Side-chain swaps in a minibinder against a bacterial S4 domain protein

The starting design was an 89-residue minibinder that laid a strand and a helix against a bacterial RNA-binding S4 domain-containing protein. All structures and outcomes here were computed, and none was measured.

Target: MNSVEHREIRLDQFLKVEGLVGTGGQAKLLIQAGEVLVNGQIETRRRRKLDPGDVVQWGVVRVVVAAPLEGTENRP

Starting design: QEKYFERIINYQLNGYRYTIYITVPINTEFLDLAYYQLKEIEKNFKKKLKKLSSKDSKERKKALIFVIKELKKTIKEIDKLRKERKKLQ

Backbone model:
Amino acid sequence: MNSVEHREIRLDQFLKVEGLVGTGGQAKLLIQAGEVLVNGQIETRRRRKLDPGDVVQWGVVRVVVAAPLEGTENRP
Amino acid sequence: QEKYFERIINYQLNGYRYTIYITVPINTEFLDLAYYQLKEIEKNFKKKLKKLSSKDSKERKKALIFVIKELKKTIKEIDKLRKERKKLQ
């Protein structure tokens, strides 16, 4: 069984999936240039694994890594 | 000024809650960064919307439309602040 329910997302994938950048190449350049913060600290490893609740910041934008909605076990 | 422009955009997509925080020191060069960064983000969300199929929920489509609308409003407000800053320079 794969880890679909425990979604592991790398920093570069996150930037692209969340629309902060348009391409993986753009994500790589920004991360490796030290332009991206994770939980307030510069992160230059594009493959940094993110956990739910981590805060990713680039420029004027901060995005919280998604967590499942509370009450997902109580589906209407 | 010592004030900040702040915007929070909350949306739900694929069963997850997402929060975008936008914080820009007013009367700084970050207004330009904000303008161009947010326009790129708006473009990327429009791509997400176009990739949704007819099988995707209408709630997902509405969420993306909402985020795009909020980004457009924010970009317009940032652009106004940029222009006001130029007059003070």

The binder's second strand paired with the target's backbone at Val60, Arg62 and Val64. Its first helix covered target Leu20 and Val60, and hydrogen-bonded to the target's backbone through the binder's Gln37, Asn44 and Lys48. Each mutant was made from, and compared with, the best binder so far, called the working design.

The first mutant swapped Tyr21 to Ile and Lys48 to Leu. Tyr21 had rested on target Arg62 and Val64, and Lys48 had bonded to the backbone of target Val17. The pair was predicted to be neutral and was set aside. Ile21 kept the backbone pairing with Arg62, while Leu48 only grazed the target. Binder Thr19 settled on Val64, perhaps compensating for the missing ring.

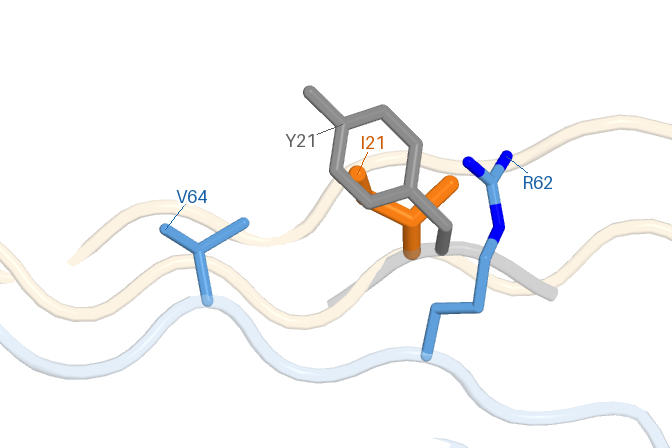
Tyr21 to Ile beside target Arg62 and Val64, with the old side chain gray, the new one orange and target residues blue. In every panel, a dashed line is a polar contact in that particular model; the discussion ignores those that don't recur across predictions.

Next came Ile22 to Leu and Gln37 to Asn. Ile22 had brushed target Val60 and Val61, while Gln37 had leaned on target Trp58 and bonded to the backbones of Trp58 and Val60. The prediction was deleterious. No reliable bound arrangement emerged, so contacts could not explain it.

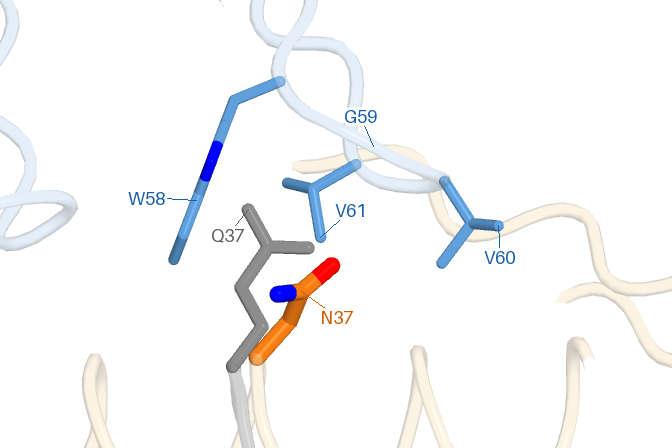
Gln37 to Asn near target Trp58, Gly59, Val60 and Val61.

Tyr21 to Ile was then combined with Lys48 to Met, again replacing the ring on target Arg62 and Val64 and the bond to target Val17. This was predicted to be strongly beneficial and became the working design. Met48 nestled against Val17, binder Thr19 met Val64, and Arg62 gained a salt bridge from binder Glu6 and a hydrogen bond from binder Thr23. Only position 48 differed from the first mutant, suggesting that flexible, unbranched methionine reached a surface that leucine fitted poorly.

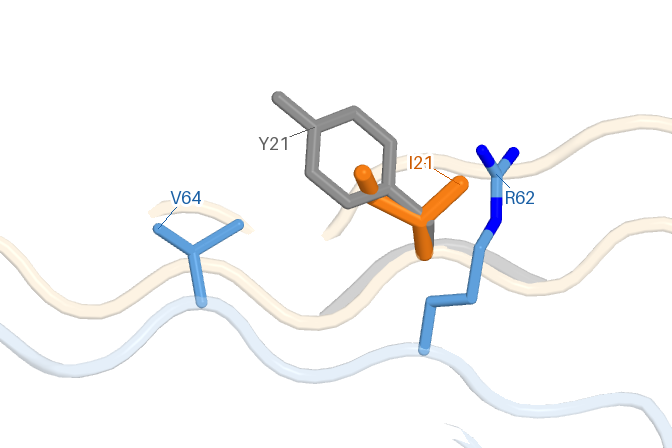
Tyr21 to Ile beside target Arg62 and Val64.

Ile22 to Asn and Thr23 to Glu altered the pairing strand. Ile22 had skimmed target Val60 and Val61, and Thr23 had paired with the Val60 backbone and bonded to target Arg62. The computed effect was strongly deleterious. Glu23 formed a salt bridge with Arg62, but its backbone pairing and the Glu6 bridge disappeared. The new charge may simply have displaced an existing partner, while polar Asn22 offered the valines little.

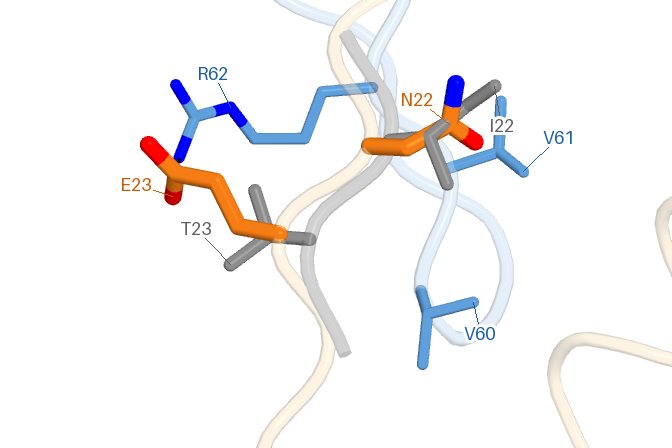
Thr23 to Glu and Ile22 to Asn along target Val60, Val61 and Arg62.

Another mutant took Tyr18 to Leu and Gln37 to Ile. Tyr18 had lain on target Ala66, and Gln37 had bonded to target Trp58 and Val60. Together the swaps were predicted to be strongly deleterious. Leu18 shifted to target Glu18, Ile37 touched target Trp58 and Val61, and binder Glu6 and Ala34 lost their contacts. Isoleucine's inability to replace the amide's hydrogen bonds probably contributed.

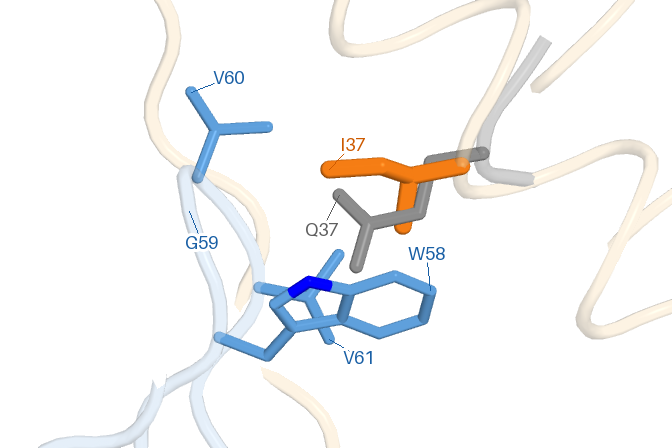
Gln37 to Ile near target Trp58 through Val61.

Tyr16 to Val was paired with Asn44 to Thr. Tyr16 had bonded to target His6 and covered Ala66 through Pro68, while Asn44 had bonded to the target backbone at Gly19 and Val21. A strongly deleterious prediction followed. Val16 scarcely reached Ala66, Thr44 touched Gly19 without either bond, and binder Glu6, Arg17 and Tyr18 lost contacts. Both replacements may have lacked the necessary reach.

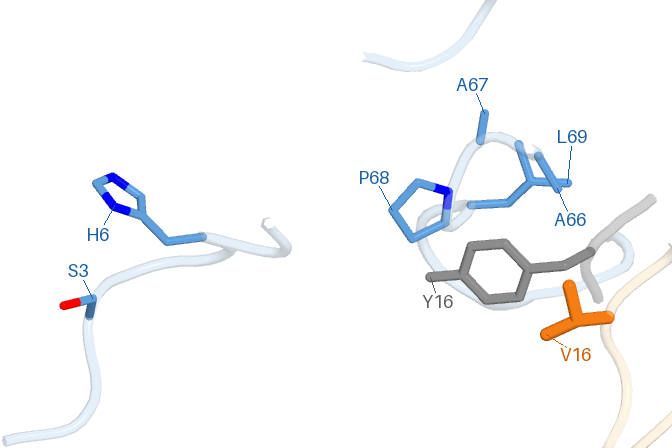
Tyr16 to Val with target His6 and Ala66 through Leu69.

Ile20 to Trp and Ile21 to Asp replaced side chains resting on target Val63 and Arg62, respectively. The mutant was predicted to be deleterious. Trp20 spread over target Leu20, Val61 and Val63 and bonded to Glu18, and Asp21 formed a salt bridge with Arg62. However, binder Glu6 and Thr23 released Arg62, and binder Ile41 left Val61, so the new contacts apparently came at the expense of old ones.

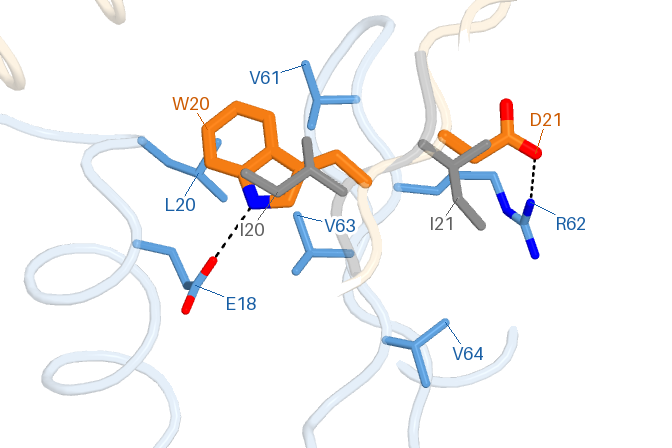
Ile20 to Trp and Ile21 to Asp with target Glu18, Leu20 and Val61 through Val64.

In the first helix, Leu33 to Phe accompanied Phe45 to Trp. Leu33 had touched target Val60, and Phe45 target Glu18 and Gly19. The swaps were predicted to be beneficial, and both were kept. Phe33 covered target Gly59 as well as Val60, while Trp45 bonded to the Glu18 backbone. Broader packing, the indole's hydrogen-bond donor or both could have been responsible.

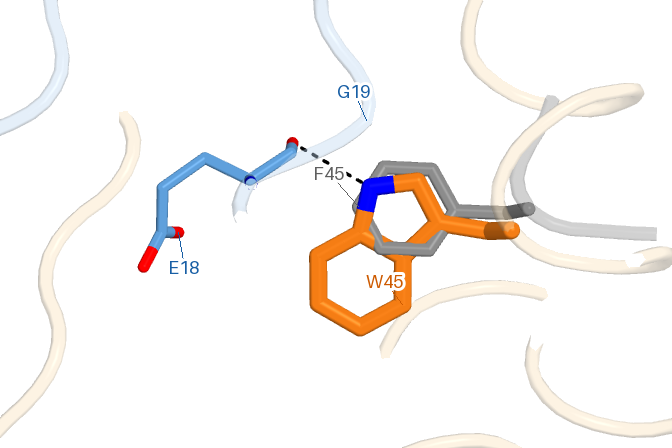
Phe45 to Trp beside target Glu18 and Gly19.

Tyr18 to His and Arg85 to Glu followed. Tyr18 had bonded to target His6 and lain against His6 and Ala66, whereas Arg85, in the second helix, had no lasting target contact. The prediction was beneficial, and both joined the working design. His18 retained only Ala66, and Glu85 remained unengaged, so the contacts left the gain unexplained.

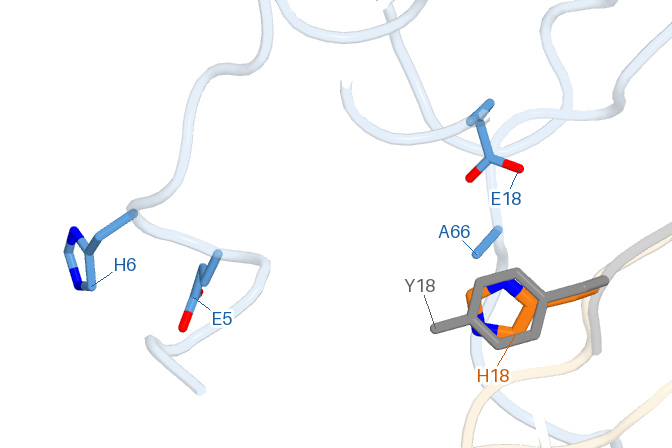
Tyr18 to His among target Glu5, His6, Glu18 and Ala66.

The next mutant carried Arg17 to Leu and Trp45 to Asn. Arg17 had paired with the backbone of target Ala67, and Trp45 had held target Glu18. It was predicted to be neutral and was not kept. Leu17 preserved the pairing and reached target Leu69, possibly offsetting the faint contact made by Asn45.

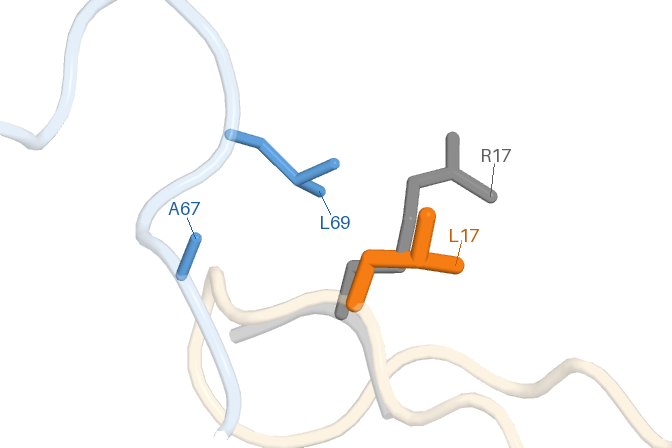
Arg17 to Leu beside target Ala67 and Leu69.

Ile21 to Val and Ile41 to Val trimmed one side chain on target Arg62 and another on target Gly19, Leu20 and Val61. The modelled effect was neutral, leaving the working design unchanged. Val21 kept its contacts and Val41 retained Leu20, suggesting that slightly smaller hydrophobic residues sufficed.

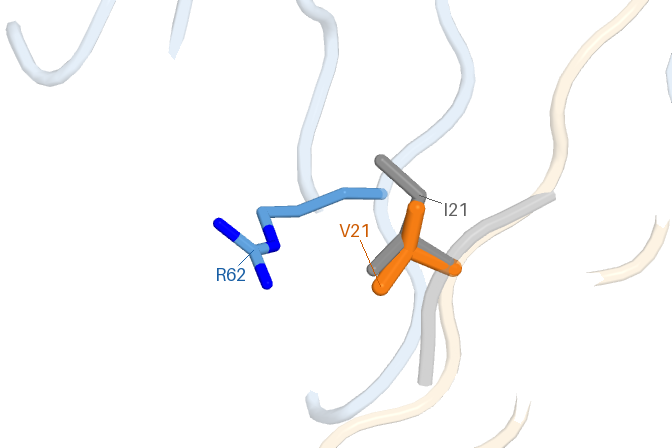
Ile21 to Val beside target Arg62.

Arg17 to Val and Trp45 to Lys revisited the residues bonded to target Ala67 and Glu18. This pair was predicted to be neutral and was dropped. Val17 stayed paired and touched target Leu69, Lys45 made both a backbone bond and a salt bridge to Glu18, and binder Met48 regained a lapsed contact with target Val17. Charge may have stood in for ring packing.

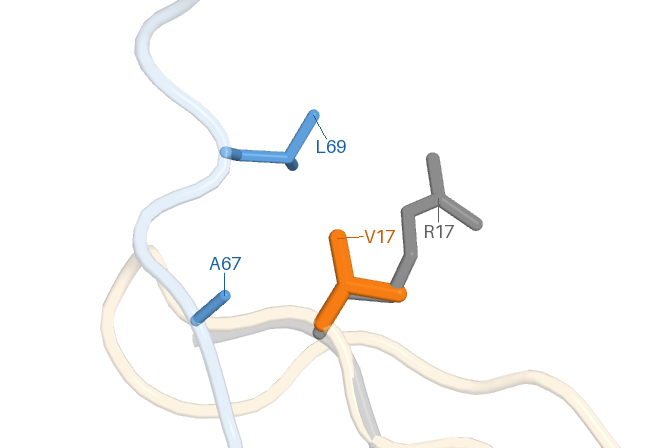
Arg17 to Val beside target Ala67 and Leu69.

Tyr16 to Phe came with Gln37 to Leu. Tyr16 had covered target Val4 and Ala66 through Pro68, and Gln37 had bonded to target Trp58 and Val60. The computed outcome was deleterious. Phe16 kept the same contacts, whereas Leu37 lay on target Trp58 and Gly59 without hydrogen bonds, and binder Ile41 left target Gly19. The missing amide seemed the likelier cause.

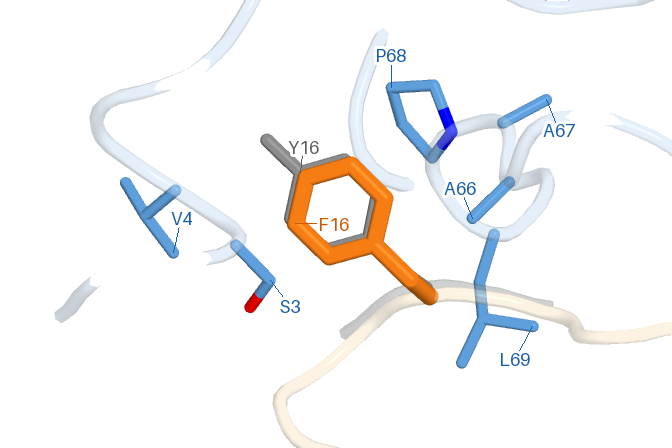
Tyr16 to Phe with target Val4 and Ala66 through Leu69.

Tyr16 to Leu and Ile22 to Arg replaced that same ring and a light contact with target Val60 and Val61. The mutant was predicted to be strongly deleterious. It could not be placed reliably, so any penalty for putting a charge near the valines remained conjecture.

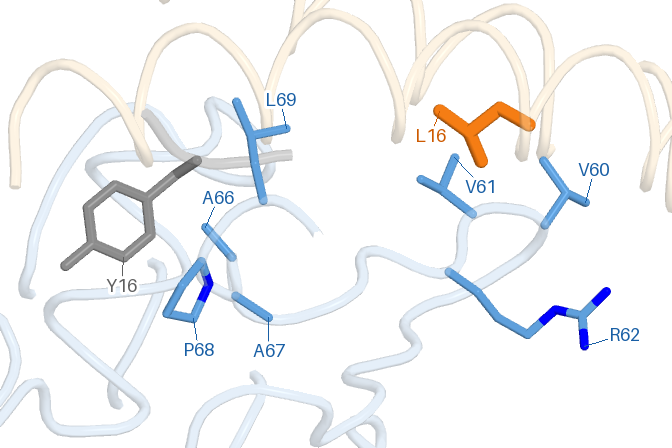
Tyr16 to Leu, with the mutant overlaid on the earlier design's pose, near target Val60 through Arg62 and Ala66 through Leu69.

Tyr16 to Met and Trp45 to Thr removed the rings over the target's Ala66 loop and Glu18. The prediction was neutral, and neither was carried forward. Met16 still covered target Ala66 through Pro68, Thr45 made no lasting contact, and binder Met48 returned to target Val17. Methionine appeared long enough to do much of tyrosine's packing.

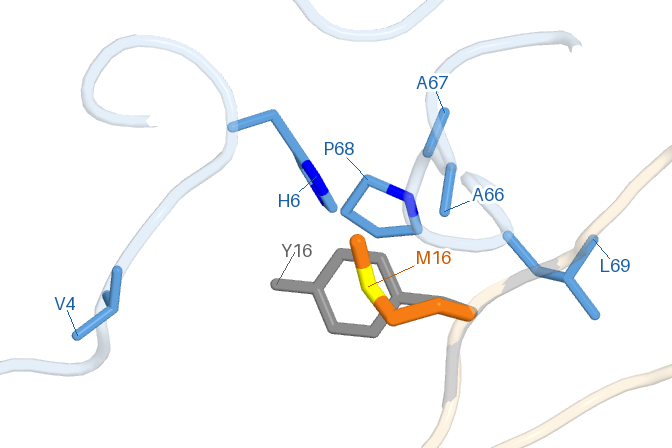
Tyr16 to Met with target Val4, His6 and Ala66 through Leu69.

Lys47 to Arg and Lys61 to Ile changed a residue in each helix, neither in steady contact with the target. They were predicted to be neutral and were not retained. Arg47 just grazed target Gly22 and Ile61 stayed unengaged, so both were probably too peripheral to matter.

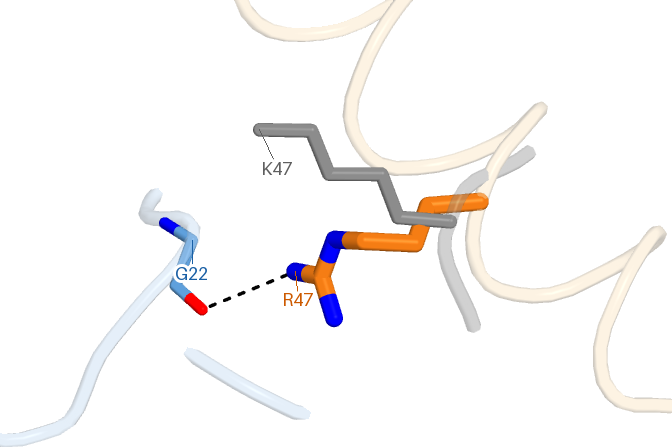
Lys47 to Arg near target Gly22.

Ile22 to Val and Gln37 to Ile altered the light contact with target Val60 and Val61 and the bonds to target Trp58 and Val60. The combination was predicted to be deleterious. Val22 behaved much as before, Ile37 touched Trp58 without bonding, and binder Ile41 lost target Gly19, although binder Asn44 gained packing against target Val21. The lost hydrogen bonds were again the likeliest explanation.

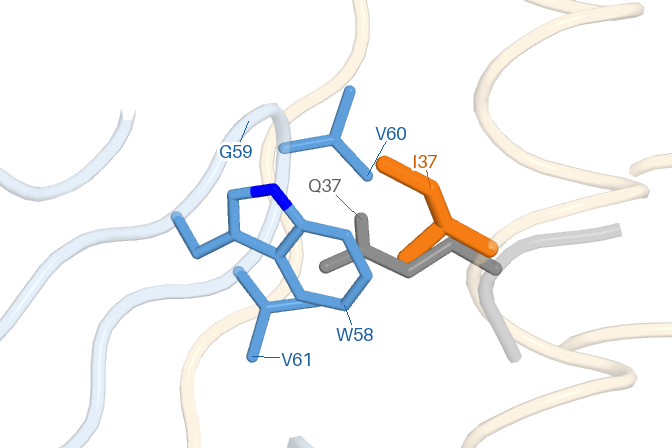
Gln37 to Ile near target Trp58 through Val61.

The best design overall carried Tyr18 to His, Tyr21 to Ile, Leu33 to Phe, Phe45 to Trp, Lys48 to Met and Arg85 to Glu. Together these were predicted to be strongly beneficial relative to the start, with a confidently modelled interface.

Final design: QEKYFERIINYQLNGYRHTIIITVPINTEFLDFAYYQLKEIEKNWKKMLKKLSSKDSKERKKALIFVIKELKKTIKEIDKLRKEEKKLQ

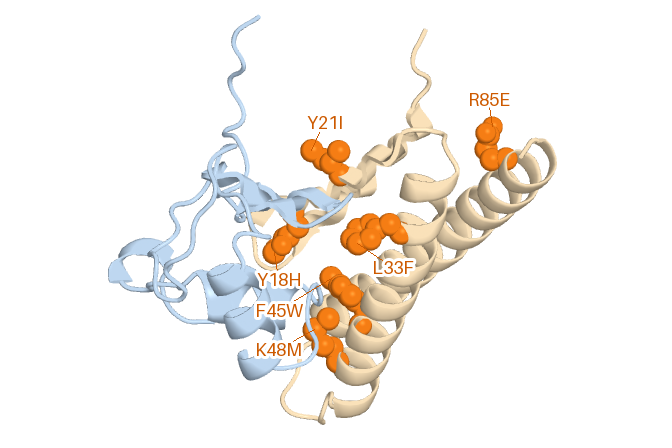
The final complex, with the target pale blue, the binder pale orange and side chains that differ from the start as orange spheres.

The predictions favored a binder strand paired with the target's backbone from Val60 to Leu69, with Ile or Val at binder position 21, and binder Glu6 and Thr23 engaging target Arg62. Binder position 16 seemed to need a ring or methionine to cover the target's Ala66 loop. Along the binder helix, they favored hydrophobic residues at 33 and 41, and the amides Gln37 and Asn44 facing exposed target backbone. Met over Leu at 48 was the one isolated gain, although its contact did not persist in the final model. Positions 17 and 45 tolerated varied side chains.

The predictions disfavored every mutant that replaced binder Gln37 or Ile22, as well as those with Val or Leu at 16, Trp at 20, Thr at 44, or an acid at 21 or 23. These swaps came in pairs, so individual blame remained uncertain, but the pattern favored preserving existing hydrogen bonds over trading them for new packing or salt bridges.